Biochemist: Which surface of Csn2, the type II-A CRISPR-associated protein from Peptostreptococcus, does this 94-residue minibinder cover?

The target sequence is MVNTEWERAIEFEESKISTVVIEDAKYFRYVVKEFINQNNGWEGKFILSDSNKEIDIGKKVMILSDIFDLNSSIKRANSKLIQYLKIISLDYFEETQAIVSKLEMYLDEIVQEVSLPICRSEGIKIEEIFKASDIHVDMGNDIIENIINTVDICTSLLDTKLFVLINIHNILSKEEREYFIKSIVAKKCNVLVFESEIPRYTAIDSGFEKLYIIDNELCEL

The starting binder is GIEQMEEVFDALKAFNYEEILAYVAELDKVPGLTVLYNRLKDNVHKVAVADDDGNKVLLQITTEDGVAEVRIFLLDPDQNLLRFAPKTVPAPLN

This is the structural model for those sequences.
Amino acid sequence: MVNTEWERAIEFEESKISTVVIEDAKYFRYVVKEFINQNNGWEGKFILSDSNKEIDIGKKVMILSDIFDLNSSIKRANSKLIQYLKIISLDYFEETQAIVSKLEMYLDEIVQEVSLPICRSEGIKIEEIFKASDIHVDMGNDIIENIINTVDICTSLLDTKLFVLINIHNILSKEEREYFIKSIVAKKCNVLVFESEIPRYTAIDSGFEKLYIIDNELCEL
Amino acid sequence: GIEQMEEVFDALKAFNYEEILAYVAELDKVPGLTVLYNRLKDNVHKVAVADDDGNKVLLQITTEDGVAEVRIFLLDPDQNLLRFAPKTVPAPLN
């Protein structure tokens, strides 16, 4: 990944996390905001490429800006999940038709019990039942597991090429960071982390993290 | 080579505050090493030194209230983090 203001390209390797540290607070906000704007479809100074082919930052990058609540980040993935489940259900056509027919018969019986001039529309679709069942990405209390599940779903359903995290060092314990790095390395996905401070420690074995530093004098290391 | 940079890392890790400053001041005279920068701004002292292969040792010292917070990094030419050593050492009050 290249930024036109930087001399050093940010390289992504399978099984490594690339961390960009920007120590100047104003420059950090500027860089992160510029990247978010490009992820929203605006032009900017970042160019993401793979083997000399440009990758669309708006479509192929997932920014996990609020790791305490990933629901807004995965909304598009959950919509794709419902479409994917509909395709799977085609292999179960007879079972699906039987369930829908039973549900429509039940609803007809309920409506008939009411002494009011009411009716229902026919033609329940299985995807409407999937939506009503609140089928979604598995999210629990473990922040790291939530990130891992988000990575798996976005890679599979959205063809996401890069995941971006912001200032995660100060909100993870040493043990949680070890688990995060090990899990991301095992997934062989591309991860970028923006940090405002140089990390106090790395959680696990050397060689799993690339470190790029722009210091408080805006010098690249 | 990497063995030389590991020696630089290990020396900085073992040294007290005054020893670090003295060692850093002489790094530009060591054959095969290039000091990329050596800067003091406010209470933060930053040093970067590289070998001919592009391996780097980064040093950051933050001094406050008679204490120096020291961070030492060893990076390979591809920016892989090989070693990291945080420590706290006494520093002179001025």

Structural biologist: Mostly the target's C-terminal stretch, from I198 to L221, along with R8, K16 and E23. A binder loop makes backbone hydrogen bonds to the target strand around L211, while the binder's strands reach hydrophobic I198 and L221, basic R200, and acidic E23, D215 and E217. All structures and outcomes here are predictions about the interface, untested by experiment.

Biochemist: With that as the parent sequence, what do K46Q, R71H, N80Y and L82F do together?

Structural biologist: They are predicted to weaken binding. The variant cannot be placed reliably, but in the parent, binder K46 forms a salt bridge with target E23 and binder N80 hydrogen-bonds to target K16. Disturbing either could contribute.

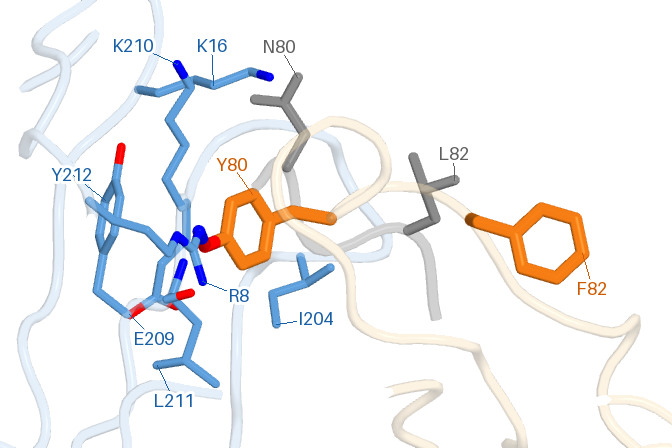
Binder mutations N80Y and L82F, with old side chains gray and new ones orange, near target K16, E209 and K210 in blue. These views use one predicted model apiece and draw its polar contacts as dashes; the text follows the consensus of the predictions, so the two can differ.

Biochemist: What about Q79K alone?

Structural biologist: It scores below the parent. Q79, in the binder loop, lies against target R8 and Y212 and hydrogen-bonds to the L211 backbone. The lysine's position is uncertain, though a positive charge beside R8 would plausibly be repelled.

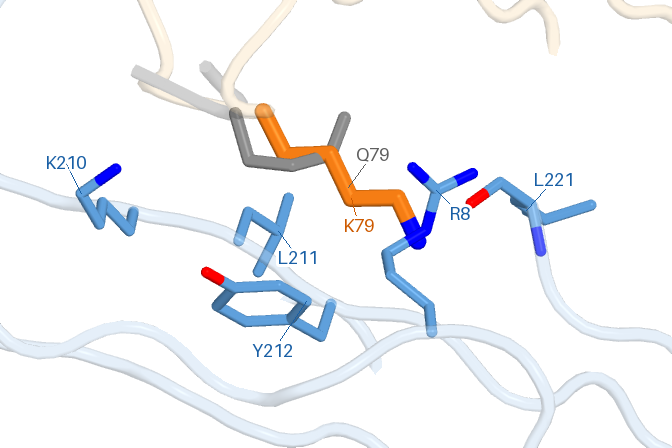
Q79K overlaid on the parent's pose, with target R8, L211 and Y212.

Biochemist: And R39Y, on the binder's first strand?

Structural biologist: That is computed to be unfavorable. The arginine forms salt bridges with target D215 and E217. No dependable model of the variant emerges, but a neutral ring cannot supply that charge pairing.

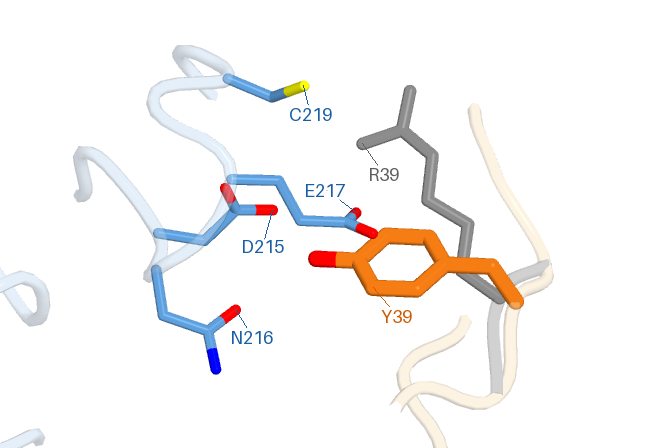
R39Y on the parent's pose, beside target D215, N216 and E217.

Biochemist: How does the combination of K56R, D78G, N80E and F84S fare?

Structural biologist: It is predicted to bind more weakly, and its placement is unresolved. Serine lacks the ring that binder F84 rests on target R200 and Y201, and K56R keeps a positive charge where the parent already has one near target R8. The loop mutations could matter too.

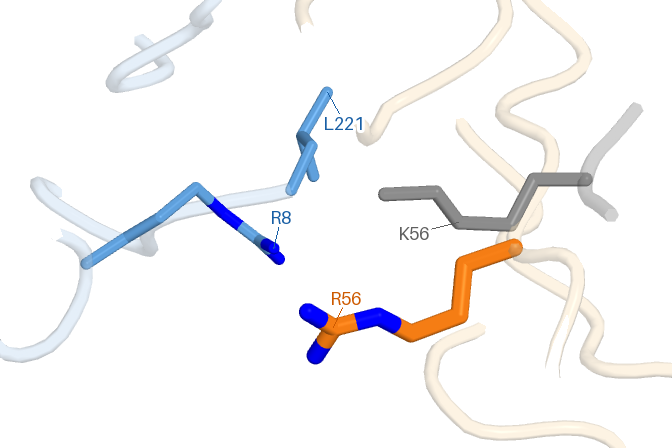
K56R superimposed on the parent's pose, with target R8 and L221.

Biochemist: Suppose the mutations are L58D, R71A, D78L and Q79E.

Structural biologist: The variant scores below the parent, with no trustworthy geometry. Binder L58, on the third strand, normally touches target L221, and aspartate would suit that hydrophobic neighbor poorly. It is only one suspect among four.

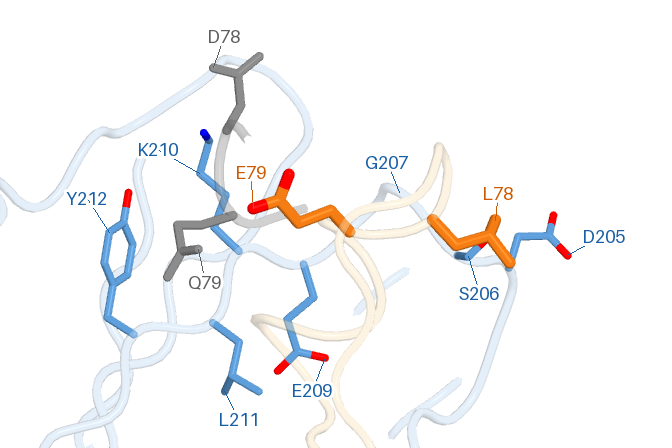
Q79E and D78L laid over the parent's pose, near target E209, K210 and Y212.

Biochemist: What comes of R71Y, Q79G, L81V and F84Y?

Structural biologist: Predicted binding is about unchanged, so the parent stays. Glycine gives up binder Q79's hydrogen bonds to target L211, while the new valine reaches target I204 and L211. Both new tyrosines contact target I198, and binder Y84 also hydrogen-bonds to the target's P199 backbone. Gains and losses may cancel.

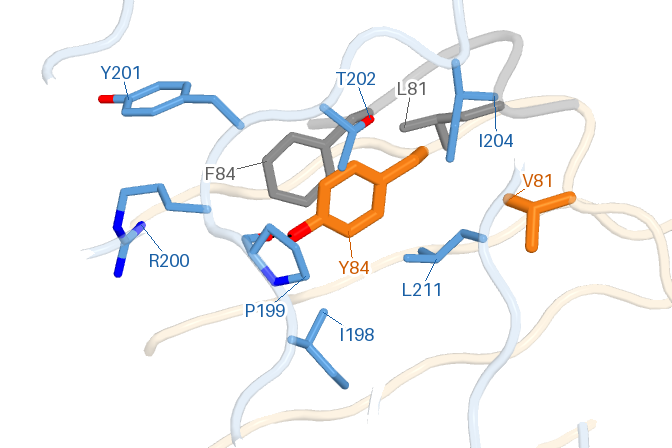
F84Y and L81V among target I198, P199, T202, I204 and L211.

Biochemist: What does R39I do?

Structural biologist: It is predicted to weaken binding. Isoleucine cannot replace the salt bridges to target D215 and E217, although without a reliable structure that explanation is tentative.

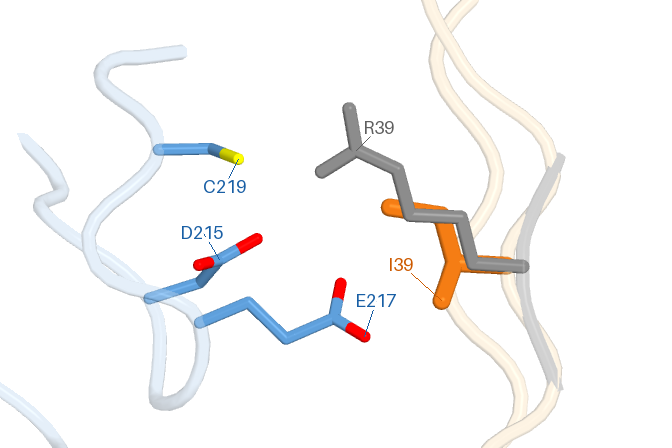
R39I placed on the parent's pose, with target D215 and E217.

Biochemist: And Y37I, Q60K, Q79W and F84E as a set?

Structural biologist: The set is computed to be unfavorable, and how it would sit is unclear. It removes the binder rings that meet target L221, R200 and Y201, and puts a bulky tryptophan in the loop by target Y212. Any of these might disturb the fit.

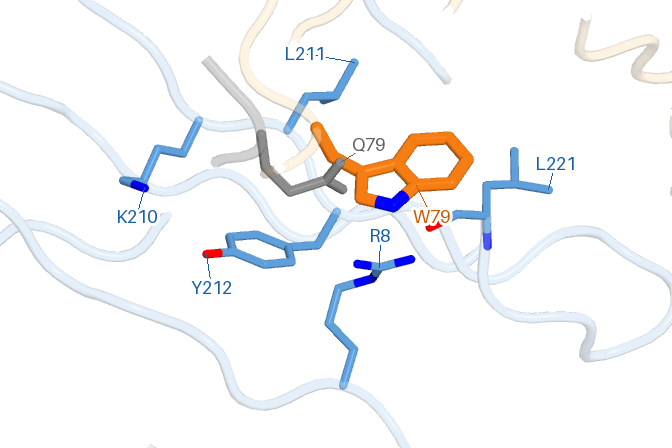
Q79W overlaid on the parent's pose, near target R8, L211 and Y212.

Biochemist: How does R39V compare with the parent?

Structural biologist: It scores about level and is not carried forward. Its pose is uncertain, and the contacts don't explain why valine is tolerated when isoleucine and tyrosine are not. Lost salt bridges cannot be the whole story.

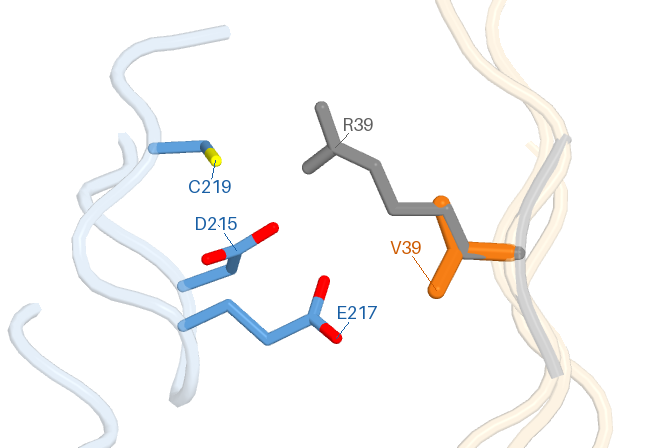
R39V on the parent's pose, beside target D215, E217 and C219.

Biochemist: What happens with R71Y by itself?

Structural biologist: This variant is predicted to bind much more tightly and becomes the parent sequence. On the binder's fourth strand, R71 contacts target I198 and hydrogen-bonds to its backbone, but also sits against the positive R200. Tyrosine only grazes R200, so relief of repulsion is a likely reason. Elsewhere, binder F73 and L81 gain contact with target Y201, and binder N80 hydrogen-bonds to target K210.

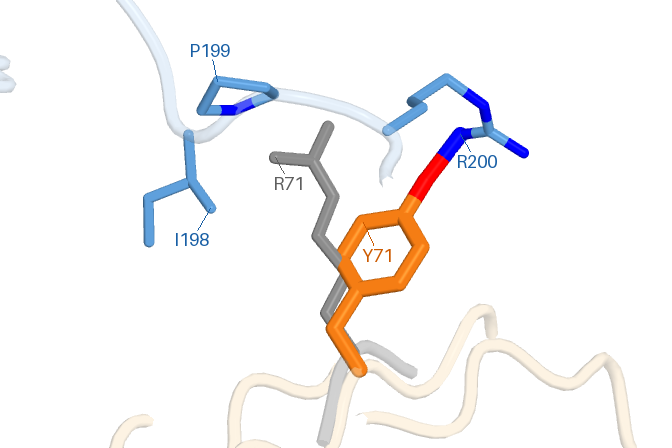
R71Y with target I198, P199 and R200.

Biochemist: On that parent, what about K41L, K46R, Q79G and F84Y?

Structural biologist: They score far below it and yield no credible arrangement. Glycine strips away the side chain that meets target R8 and Y212 and may loosen the loop. Still, Q79G and F84Y also appear in an earlier neutral combination, so the cause remains open.

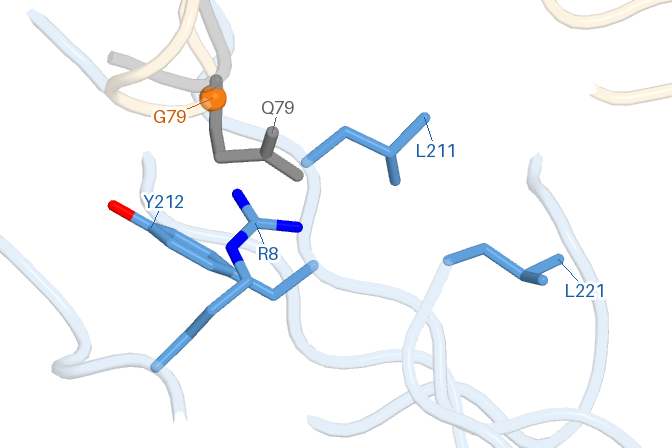
Q79G near target R8, L211 and Y212.

Biochemist: Take Y37L, K41H, Y71D and F73W.

Structural biologist: Together they are predicted to strengthen binding, and all four enter the parent sequence. Binder D71 forms a salt bridge with target R200, which the tyrosine hardly reached. Binder W73 keeps contact with target I198, though not Y201 or L211. Binder L37 still meets target L221, and H41 has no steady partner. The new charge pair is an appealing explanation, but no variant isolates it.

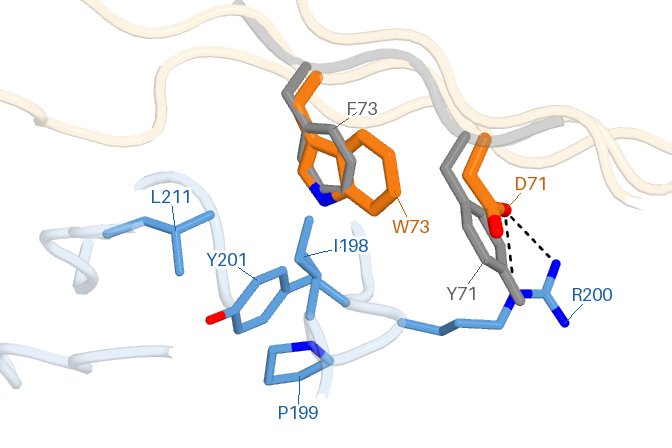
F73W and Y71D with target I198, R200 and Y201.

Biochemist: What is the effect of R39K?

Structural biologist: There is little predicted change, and arginine stays. Lysine keeps the salt bridge to target E217 but loses the one to D215 and a hydrogen bond to N216. New hydrogen bonds from binder W73 and L81 to the target backbone may compensate.

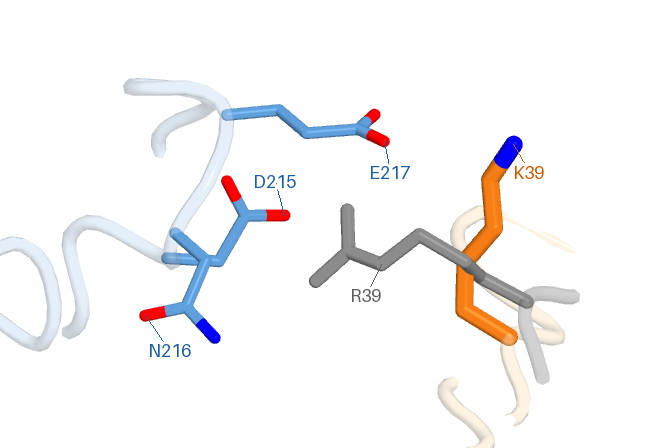
R39K beside target D215, N216 and E217.

Biochemist: And R39Y combined with D78N, L82Q and R83K?

Structural biologist: Binding is predicted to be much weaker, with no well-defined complex. Binder L82 and R83 only brush target S206, and D78 bonds to target K210 through its backbone. R39Y, unfavorable alone in the starting binder, is a reasonable suspect, though the others may add to it.

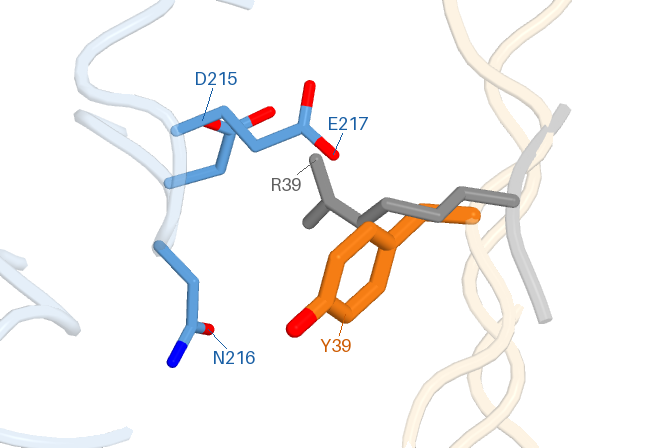
R39Y with target D215, N216 and E217.

Biochemist: How about L37R, on the first strand?

Structural biologist: It scores far above the parent and replaces it. The leucine lay against target L221, whereas arginine forms a salt bridge with target E23. Neighboring binder L36 now covers L221, so the design seems to gain a charge pair while keeping hydrophobic contact. Binder W73 and L81 also add hydrogen bonds to the backbone of target P199 and G207.

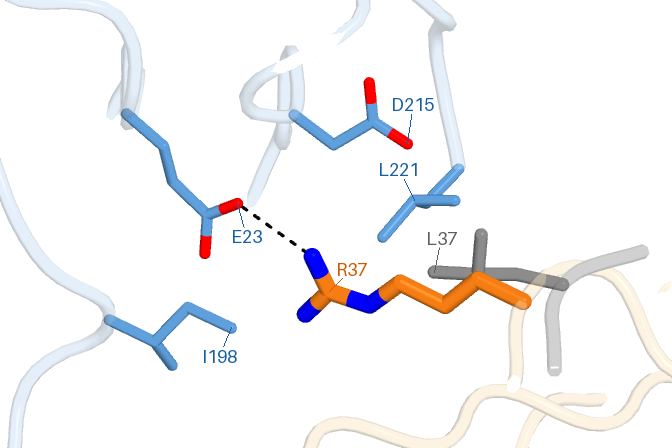
L37R with target E23, D215 and L221.

Biochemist: What do D71T, L75W, Q79M and N80D give?

Structural biologist: They are computed to be strongly unfavorable. The new contacts cannot be assigned, but threonine forfeits the salt bridge to target R200, and tryptophan may crowd target L211. Methionine also lacks glutamine's hydrogen-bonding amide.

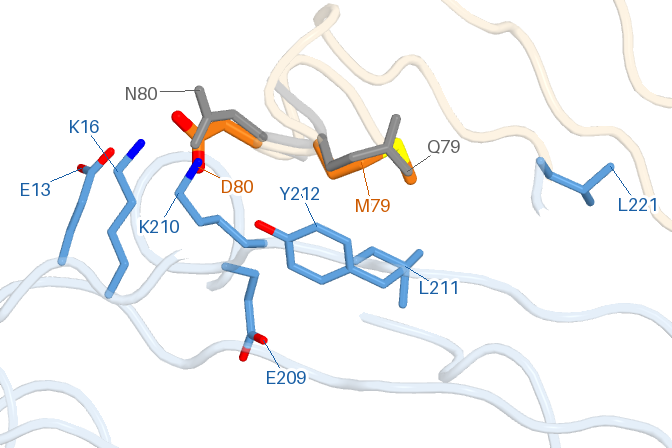
Q79M and N80D on the parent's pose, near target K16, K210, L211 and Y212.

Biochemist: And R83K on its own?

Structural biologist: It makes essentially no difference to predicted binding, so the parent is kept. Either side chain on the binder's fifth strand just skims target S206, leaving little to gain or lose.

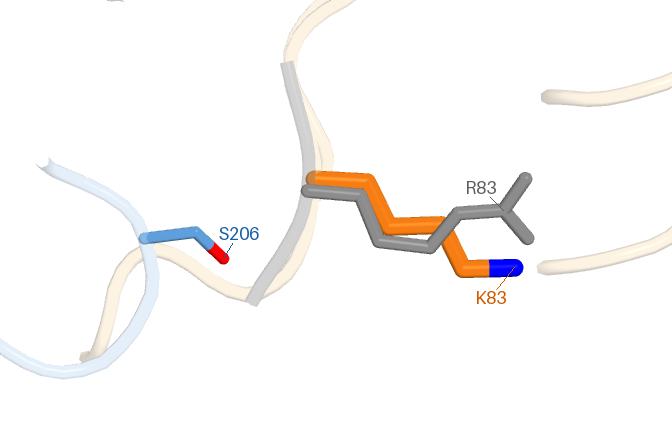
R83K beside target S206.

Biochemist: What about L36F, R37I, N80W and R83S?

Structural biologist: That variant is predicted to bind far more weakly, and its orientation is uncertain. Isoleucine cannot pair with target E23, tryptophan is unlikely to reproduce binder N80's hydrogen bonds to target K16 and K210, and phenylalanine may alter the fit against target L221. Their effects cannot be separated.

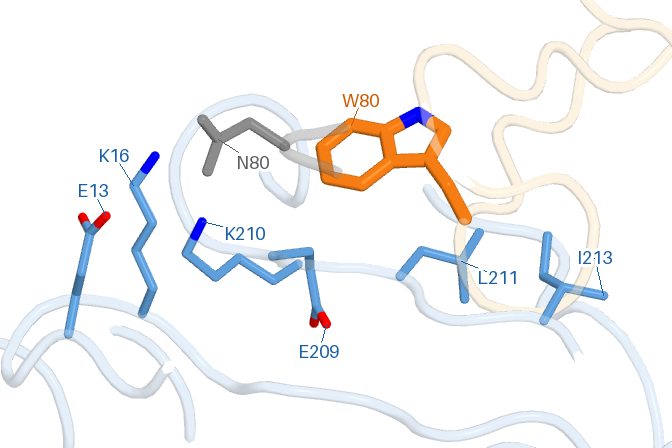
N80W laid over the parent's pose, with target E13, K16 and K210.

Biochemist: Which design comes out best overall?

Structural biologist: The L37R variant, which is predicted to bind much more tightly than the starting binder and differs from it by Y37R, K41H, R71D and F73W.

Its sequence is GIEQMEEVFDALKAFNYEEILAYVAELDKVPGLTVLRNRLHDNVHKVAVADDDGNKVLLQITTEDGVAEVDIWLLDPDQNLLRFAPKTVPAPLN

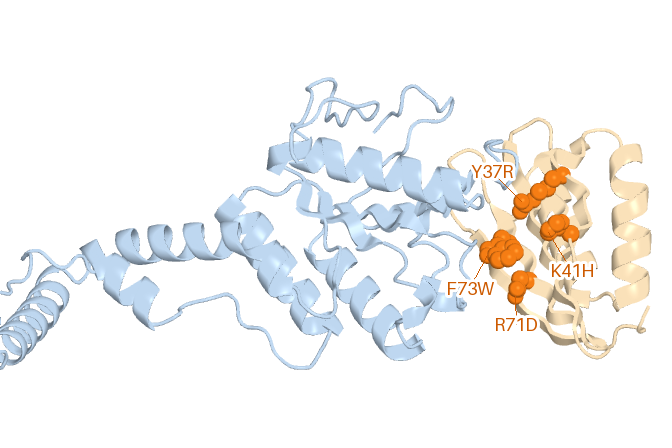
The whole final complex, with the target pale blue, the binder pale orange and side chains that differ from the start as orange spheres.

Biochemist: So what does this target want from a binder?

Structural biologist: The predictions favor matched charges around a hydrogen-bonded loop. That means binder R37 and K46 facing target E23, and aspartate at binder position 71 facing target R200, where neutral tyrosine also scores above arginine. Arginine or lysine at binder position 39 pairs with target E217, although valine is tolerated in the starting binder.

For hydrophobic contact, the best model has binder L36 on target L221, L75 on target L211, W73 on target I198, and W73, L81 and F84 around target Y201. The binder loop from 78 to 81 bonds to the target through its backbone, with the amides of Q79 and N80 adding hydrogen bonds.

The predictions argue against arginine at binder position 71, lysine at 79, and tyrosine or isoleucine at 39. Large aromatics at 79 or 80 also look unpromising, though that evidence comes only from combined mutations.